# Reading a nanobody interface on a Streptomyces STAS domain

The most distinctive residue of this site is a leucine on one of the target's helices, reached from both the first and the third binding loop of the binder. The target is a STAS domain-containing protein from Streptomyces, and the binder is a nanobody, a single antibody domain that makes contact mainly through three loops, CDR1, CDR2 and CDR3. Nothing here was measured: the structures are models, and each effect was judged by comparing the interface scores that a structure prediction model gave to the designs.

Target: MTTSPDAEPHAASPSPGPRRTVRLALTGDLDHDTCGDLLRQVRLALREHEGAEELRLDCGELGAVDSMGLSTLLQIHREACRDGIGFRLDDIGPVLKRLLDLTGTYEHLHASQGPTTAADGQHP

Starting nanobody: QVQLQESGGGLVQAGGSLRLSCAASGNISSILIMGWYRQAPGKEREFVASISSFGYTIYADSVKGRFTISRDNAKNTVYLQMNSLKPEDTAVYYCAVATTISRKKDDLYDYWGQGTQVTVSS

In silico complex, binder last:
């Protein structure tokens, strides 16, 4: 039973601002042991919030990150972009920022996306 | 748990070339970044070049166009090809590896090599 005859997505509920944002806090280490759980949590959150325009991962309580952890963040970004959802890492701190700069991924992870990415993007 | 072995330093005349190598062994599957740094006597250690596990490279402005960093995944070895060497390039060159990062750490790199001397004579 649908809750309303108004099936238009833009009539989504109590959206308080100009964007629908899914926020998840990263806590603890992001590595081989934990990356699967994060990926699952993100996938569920995006499914439960259809119409999301942006996904933000808060890194304020993030612990250690290894290569599997970085790869997982890149995969989450790729899945969000595939679905037309913006992606952002918040409160990353200087050491993670430097890692992202040295891997060439900071600008990639924070590049503007949405319709232009879906229409024009080709792999370099 | 990662061991680094540098080689390839030496004495060379200005305008010449050297190729530095840094072989990594141990738990190498976790390497995120391999980089080269250098330190001249009485100066602070400075960044030269780095290469990520994805192949992305960054160079200090002072070496762009003259130095090339590359890696051989089969040998777990990173190379620094240094061309058009100048006396100002004289330094001990250090290989460094980052395997994990943490908000609690002040330094990106977990492991450093012993260094190899490069001397460029005029």
């Amino acid at each position: 039973m649908t809750t309303s005859p108004d099936a238009e997505p833009h009539a989504a509920s109590p959206s308080p601002g100009p964007r629908r944002t899914v926020r998840l806090a990263l806590t603890g280490d992001l590595d081989h042991d934990t990356c699967g759980d994060l990926l699952r949590q993100v996938r569920l959150a995006l499914r439960e919030h259809e119409g999301a325009e942006e996904l933000r991962l808060d890194c304020g309580e993030l612990g250690a990150v290894d290569s599997m952890g970085l790869s997982t963040l890149l995969q989450i970004h790729r899945e969000a972009c595939r679905d037309g959802i913006g992606f952002r890492l918040d409160d990353i701190g200087p050491v993670l920022k430097r890692l992202l700069d040295l891997t060439g991924t900071y600008e990639h992870l924070h590049a503007s996306q949405g319709p232009t990415t879906a229409a024009d993007g080709q792999h370099p | 748990q990662v061991q680094l072995q540098e080689s390839g330093g030496g004495l060379v005349q200005a305008g010449g070339s050297l190729r530095l190598s840094c072989a990594a062994s141990g738990n190498i599957s976790s390497i995120l970044i391999m980089g080269w740094y250098r330190q001249a006597p009485g100066k602070e250690r400075e960044f030269v070049a780095s290469i990520s596990s994805f192949g992305y490279t960054i160079y200090a402005d002072s070496v762009k166009g003259r130095f090339t960093i590359s890696r051989d995944n089969a040998k777990n070895t990173v190379y620094l090809q240094m061309n058009s060497l100048k006396p100002e390039d004289t330094a001990v060159y250090y290989c460094a590896v980052a395997t994990t990062i943490s908000r609690k750490k002040d330094d990106l790199y977990d492991y450093w090599g012993q260094g190899t001397q490069v001397t460029v004579s005029s």

Residues are numbered sequentially along each chain, so the nanobody numbers don't follow an antibody scheme.

The leucine is L99. In the starting model it meets L32 and I33 of CDR1 and I101 and L108 of CDR3. Around it the target offers L70, L74, V95, L96 and L102, a mostly greasy surface. Its edges are more polar, with D66 and S67 on one side and T103 and G104 on another. CDR2 covers the L102 and T103 side through S52, F54, Y56 and I58. At the far end, the side chain of the binder's R103 hydrogen-bonds to the backbone of the target's G60 and D91. Each mutant below was built on the parent, the best design up to that point.

1. The first mutant carried L32->W and I33->L, and it ranked worse than the parent, which was kept. In the parent, L32 sat against the target's D66, S67, L70 and L99, while I33 touched L99, L102 and T103. The model could not place the mutant with confidence, so its new contacts can't be read. One likely reason is size, since tryptophan is much bulkier than the leucine it replaced.

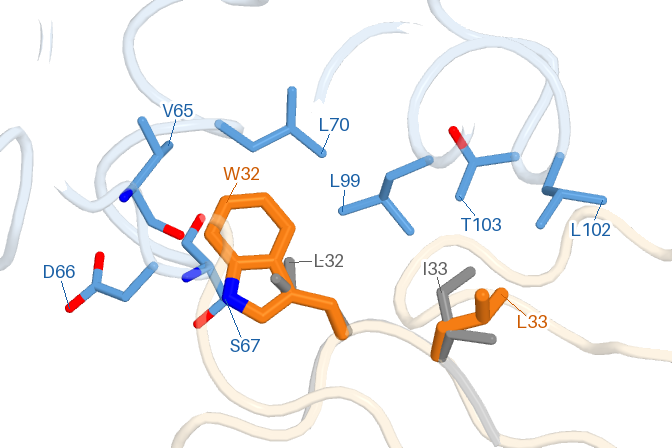
Close-up of L32->W and I33->L, with the old side chains in gray, the new ones in orange and target residues including D66, L70, L99 and L102 in blue. In every panel, a dashed line is a polar contact in that particular model; a bond that most other predictions lack is treated as absent in the text.

2. Next came L32->R with Y56->D, a mutant that scored below the parent and was dropped. L32 had its greasy CDR1 spot by L70 and L99, and Y56, in CDR2, lay on the target's L102, T103 and G104. No reliable placement came out for the mutant. Both mutations put a charge where an uncharged side chain had rested partly on leucine, which probably suits this surface poorly.

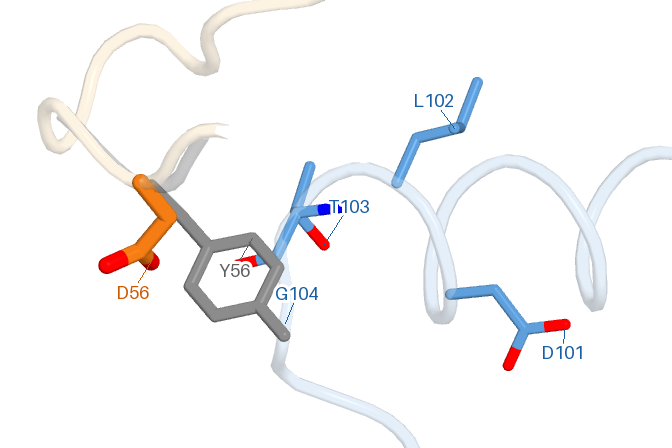
Close-up of Y56->D, laid onto the earlier design's pose, near the target's D101, L102, T103 and G104.

3. With I33->P and I58->L together, the modelled interface deteriorated, and the parent stayed in place. I33 had touched the target's L99, L102 and T103 from CDR1, and I58 had reached L102 from CDR2. The mutant's position was too uncertain to interpret. Proline restricts the backbone, so it may have disturbed the shape of CDR1, but the pair doesn't show which mutation mattered.

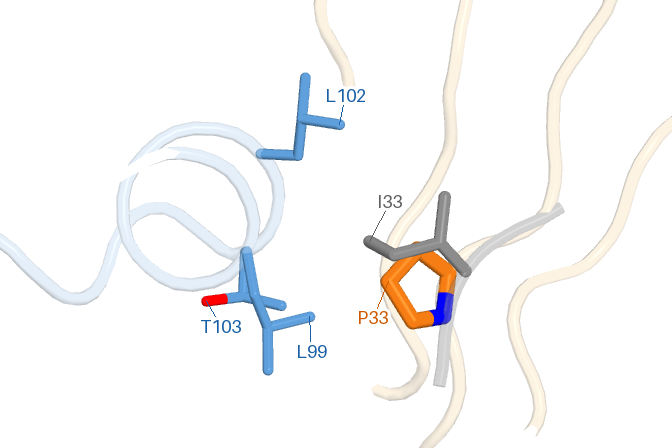
Close-up of I33->P, laid onto the earlier design's pose, near the target's L99, L102 and T103.

4. S50->R and Y56->D, both in CDR2, came out behind the parent in the prediction and were not carried forward. S50 had only grazed the target's L102, whereas Y56 had rested on L102, T103 and G104. Again the model gave no trustworthy placement. Aspartate is smaller than tyrosine and has no aromatic ring, so it probably can't cover the same patch, though the arginine may share the blame.

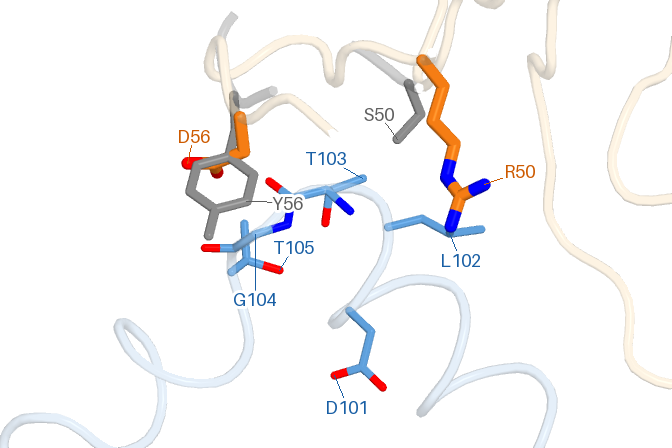
Close-up of Y56->D and S50->R near the target's D101, L102, T103, G104 and T105.

5. A single mutation, T100->V in CDR3, ranked better than the parent and became the new parent. T100 had rested on the target's V65 and D66; V100 instead sat against A64. The two side chains are close in size, but valine lacks the hydroxyl, and that greasier character probably suits a neighbor like alanine.

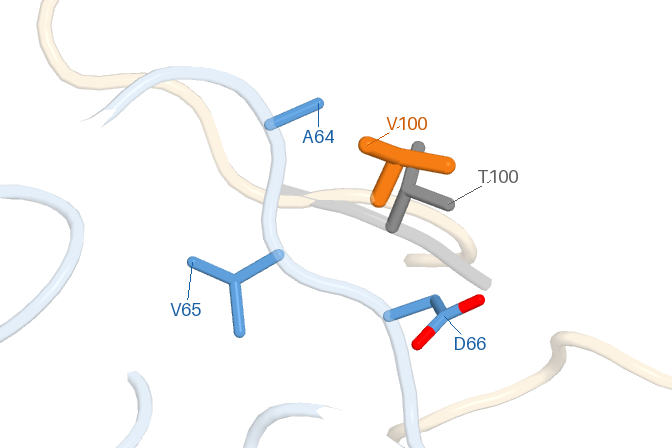
Close-up of T100->V near the target's A64, V65 and D66.

6. Y56->H and I101->V were made together, and the mutant scored far above the parent, so both mutations were carried forward. H56 kept its contacts with the target's T103 and G104 but gave up L102, which F47 of the binder now reached. V101 kept its backbone hydrogen bond to V65 and its place against V95 and L99, while losing L96. L108 also gained V95. These modest shifts don't explain so large a gain, and the pair leaves open which mutation drove it.

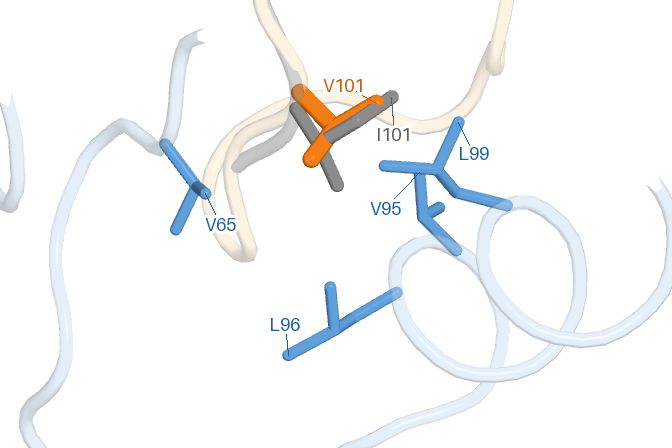
Close-up of I101->V near the target's V65, V95, L96 and L99.

7. L32->T, tried alone, ranked far worse, and the parent was retained. L32 had covered the target's D66, S67, L70 and L99; T32 held on to S67 only. Elsewhere, R103 lost its hydrogen bond to the backbone of G60, although V101 picked up L96. Threonine is smaller and more polar than leucine, which fits the loss of contact with the two target leucines.

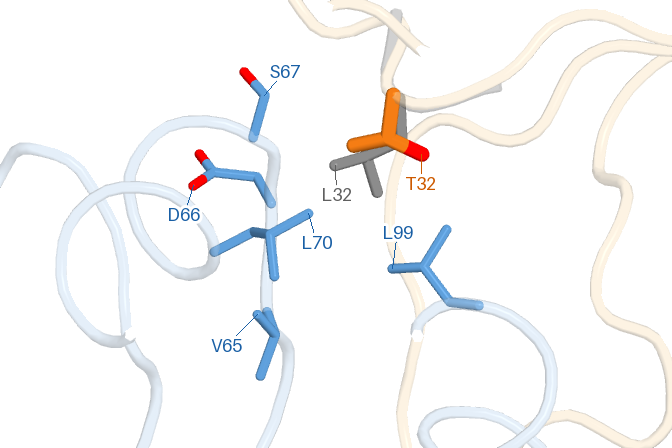
Close-up of L32->T near the target's V65, D66, S67, L70 and L99.

8. S30->I, also in CDR1, was predicted to be harmless: the mutant scored about level with the parent, which was left unchanged. S30 had only brushed the target's S67, and I30 made no steady contact at all. L108 lost its touch on V95. With so little contact before or after, this position probably has little influence.

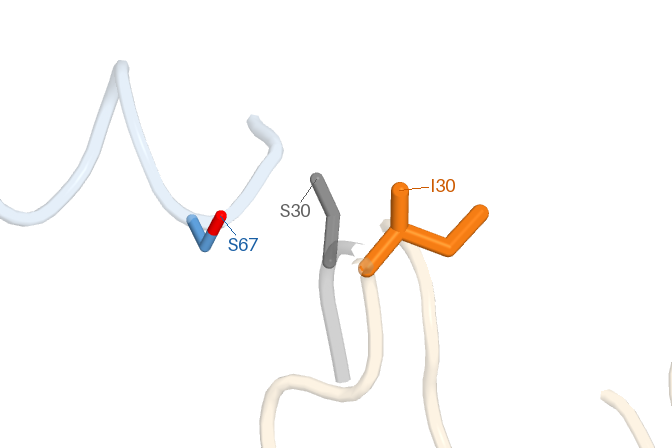
Close-up of S30->I near the target's S67.

9. L32->Y in CDR1 and S102->V in CDR3 gave a mutant that fell far below the parent and was set aside. L32 was still the residue covering the target's D66, S67, L70 and L99, and S102 rested on A64. The mutant had no dependable placement. Tyrosine is larger than leucine and carries a polar hydroxyl, so it may fit this pocket badly, but the valine can't be cleared.

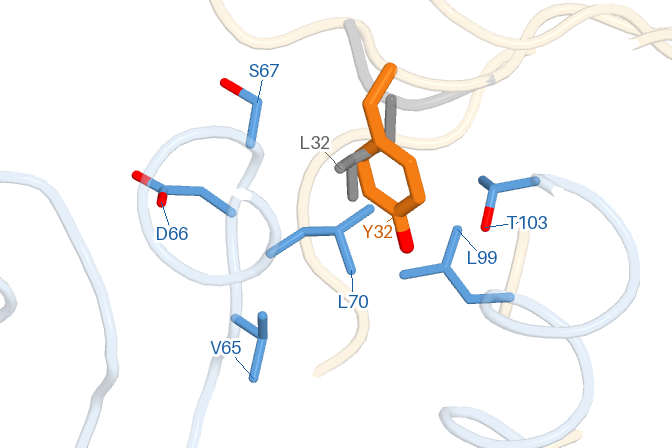
Close-up of L32->Y, laid onto the earlier design's pose, near the target's D66, S67, L70 and L99.

10. Three mutations came together here, I58->L, S102->L and R103->N, and the modelled interface deteriorated greatly; the parent stood. L58 still met the target's L102, and L102 of the binder still met A64. The clear change was at 103. R103 had formed a salt bridge with the target's D91, and its side chain had hydrogen-bonded to the backbone of G60 and D91. N103 bonded instead to the backbone of C59, L62 and G93, and its own backbone bonded to G63. Asparagine has no charge to pair with D91, a plausible part of the loss.

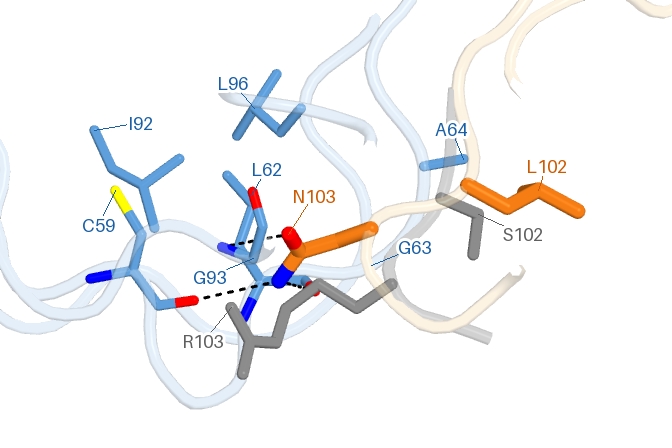
Close-up of R103->N and S102->L near target residues including C59, G63, A64 and G93.

11. I33->V and F54->Y made a mutant that came out ahead of the parent, and both mutations were kept. V33 still met the target's L102 but no longer L99. Y54 stayed on L70 and L74 and added T103 and T105. V101 regained L96, while F47 lost L102, L108 lost V95 and R103 lost its bond to the backbone of G60. Tyrosine keeps the aromatic ring and adds a hydroxyl, which may suit a patch where leucines meet threonines.

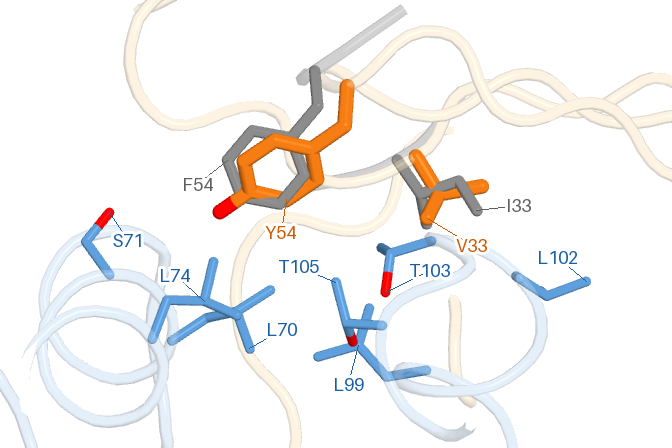
Close-up of F54->Y and I33->V near the target's L70, L74, L99, L102, T103 and T105.

12. L32->H joined Y109->L in a mutant that ranked far worse, leaving the parent as it was. L32 had its usual contacts with the target's D66, S67, L70 and L99, and Y109, in CDR3, only skimmed L102. The model was not sure where the mutant sat. Histidine is more polar than leucine, a likely poor match for L70 and L99, though Y109->L may also have contributed.

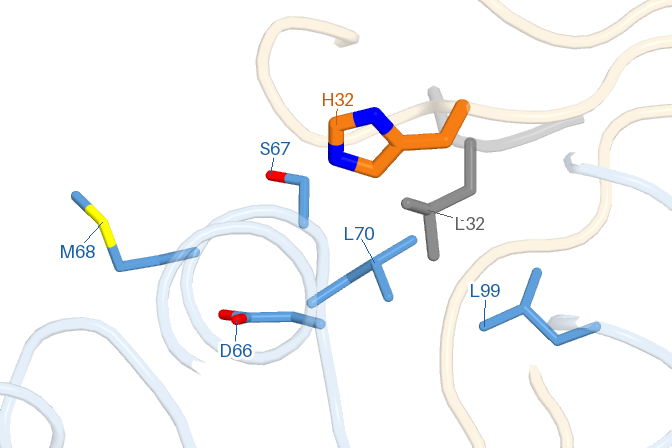
Close-up of L32->H, laid onto the earlier design's pose, near the target's D66, S67, M68, L70 and L99.

13. S50->A, Y54->H and D107->K were combined, and the mutant scored far below the parent, so none was adopted. Y54 had lain across the target's L70, L74, T103 and T105; H54 kept only a faint touch on T105. A50 still grazed L102, and K107 grazed V95 and R98. V33 lost L102, and R103 lost a hydrogen bond to the backbone of I92. Histidine is smaller than tyrosine, which probably accounts for some of the lost cover, but the three effects can't be separated.

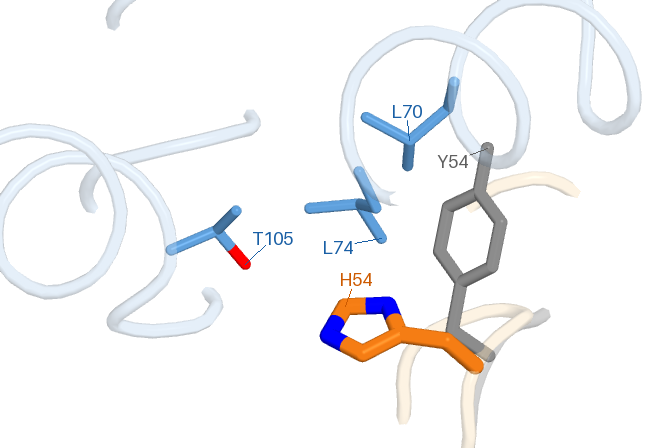
Close-up of Y54->H, with the old binder laid onto the new pose, near the target's L70, L74 and T105.

14. K105->E, a lone mutation in CDR3, made almost no difference to the predicted ranking, and the parent was kept. Both K105 and E105 only skimmed the target's V95. Even a reversal of charge seems to matter little here, probably because the side chain has no close partner.

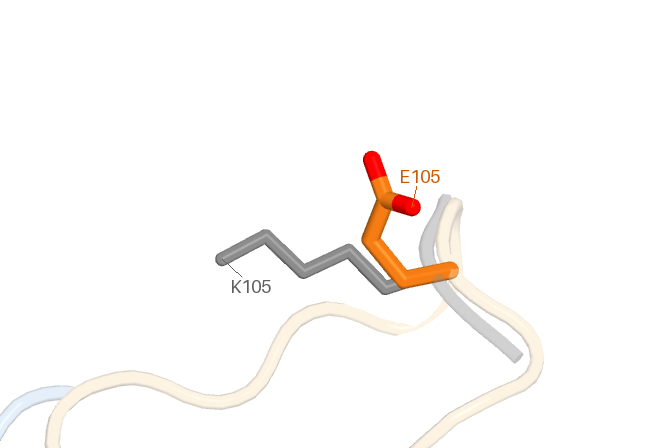
Close-up of K105->E, where no target residue is close enough to be drawn.

15. S29->N, in CDR1, left the mutant about even with the parent, which again went unchanged. S29 and N29 alike gave the target's S67 no more than a light touch. Swapping one small polar side chain for another at the margin would be expected to change little.

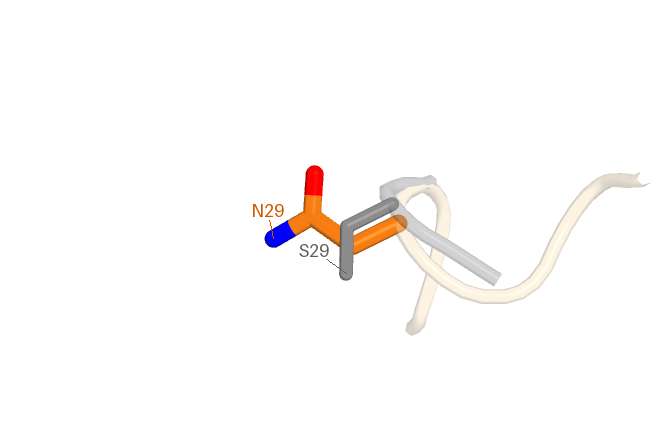
Close-up of S29->N, where no target residue is close enough to be drawn.

16. I28->T, L32->I and A98->V formed a mutant that ranked better than the parent, and all three mutations were adopted. I32 stayed on the target's D66, S67 and L99 but let go of L70. V98 now grazed L99, where A98 had made no steady contact, and residue 28 made none before or after. R103 recovered its bond to the backbone of G60. Isoleucine keeps position 32 greasy, which probably helped preserve the site, but the gain can't be assigned to any one mutation.

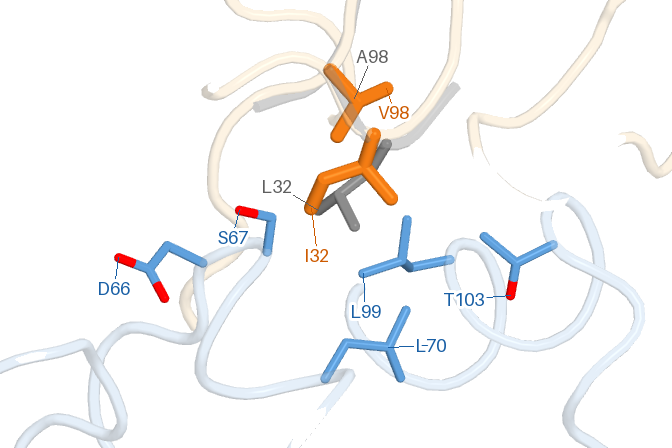
Close-up of L32->I and A98->V near the target's D66, S67, L70, L99 and T103.

That mutant is the overall best, predicted to be far better than the starting design. It carries I28->T, L32->I, I33->V, F54->Y, Y56->H, A98->V, T100->V and I101->V.

Final nanobody: QVQLQESGGGLVQAGGSLRLSCAASGNTSSIIVMGWYRQAPGKEREFVASISSYGHTIYADSVKGRFTISRDNAKNTVYLQMNSLKPEDTAVYYCAVVTVVSRKKDDLYDYWGQGTQVTVSS

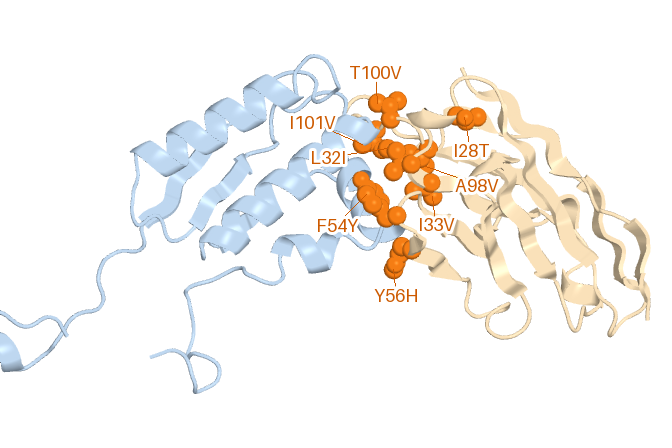
The whole final complex, with the target in pale blue, the binder in pale orange and the side chains that differ from the start as orange spheres.

What does this target want from a binder? The predictions favor a medium-sized, greasy side chain at position 32, against D66, S67 and L99. Leucine and isoleucine both served, and threonine alone was strongly disfavored. Tryptophan, arginine, tyrosine and histidine also appeared only in losing mutants, though always with a partner. At 33, valine was part of a gain, while leucine and proline came in losing pairs.

In CDR2, the predictions favor tyrosine at 54, which spans L70, L74 and T103 and, in the final model, hydrogen-bonds to S71. Histidine there fared badly in a triple mutant. Position 56 took histidine in a winning pair, and aspartate appeared in two losing ones. Isoleucine at 58 is the safer choice, since leucine was seen only in losing combinations.

In CDR3, valine at 100 has the clearest support, because it was tested alone. Valine at 101 keeps the backbone bond to V65 and sits among V95, L96 and L99, though its gain was shared with Y56->H. The predictions also favor keeping serine at 102 and arginine at 103, where a positive charge can pair with D91; replacements for both were tried only in combination. Positions 29, 30 and 105 lie at the margin, and single mutations there changed little. The main things to avoid are polar or charged side chains facing L70 and L99, and giving up the arginine that reaches D91.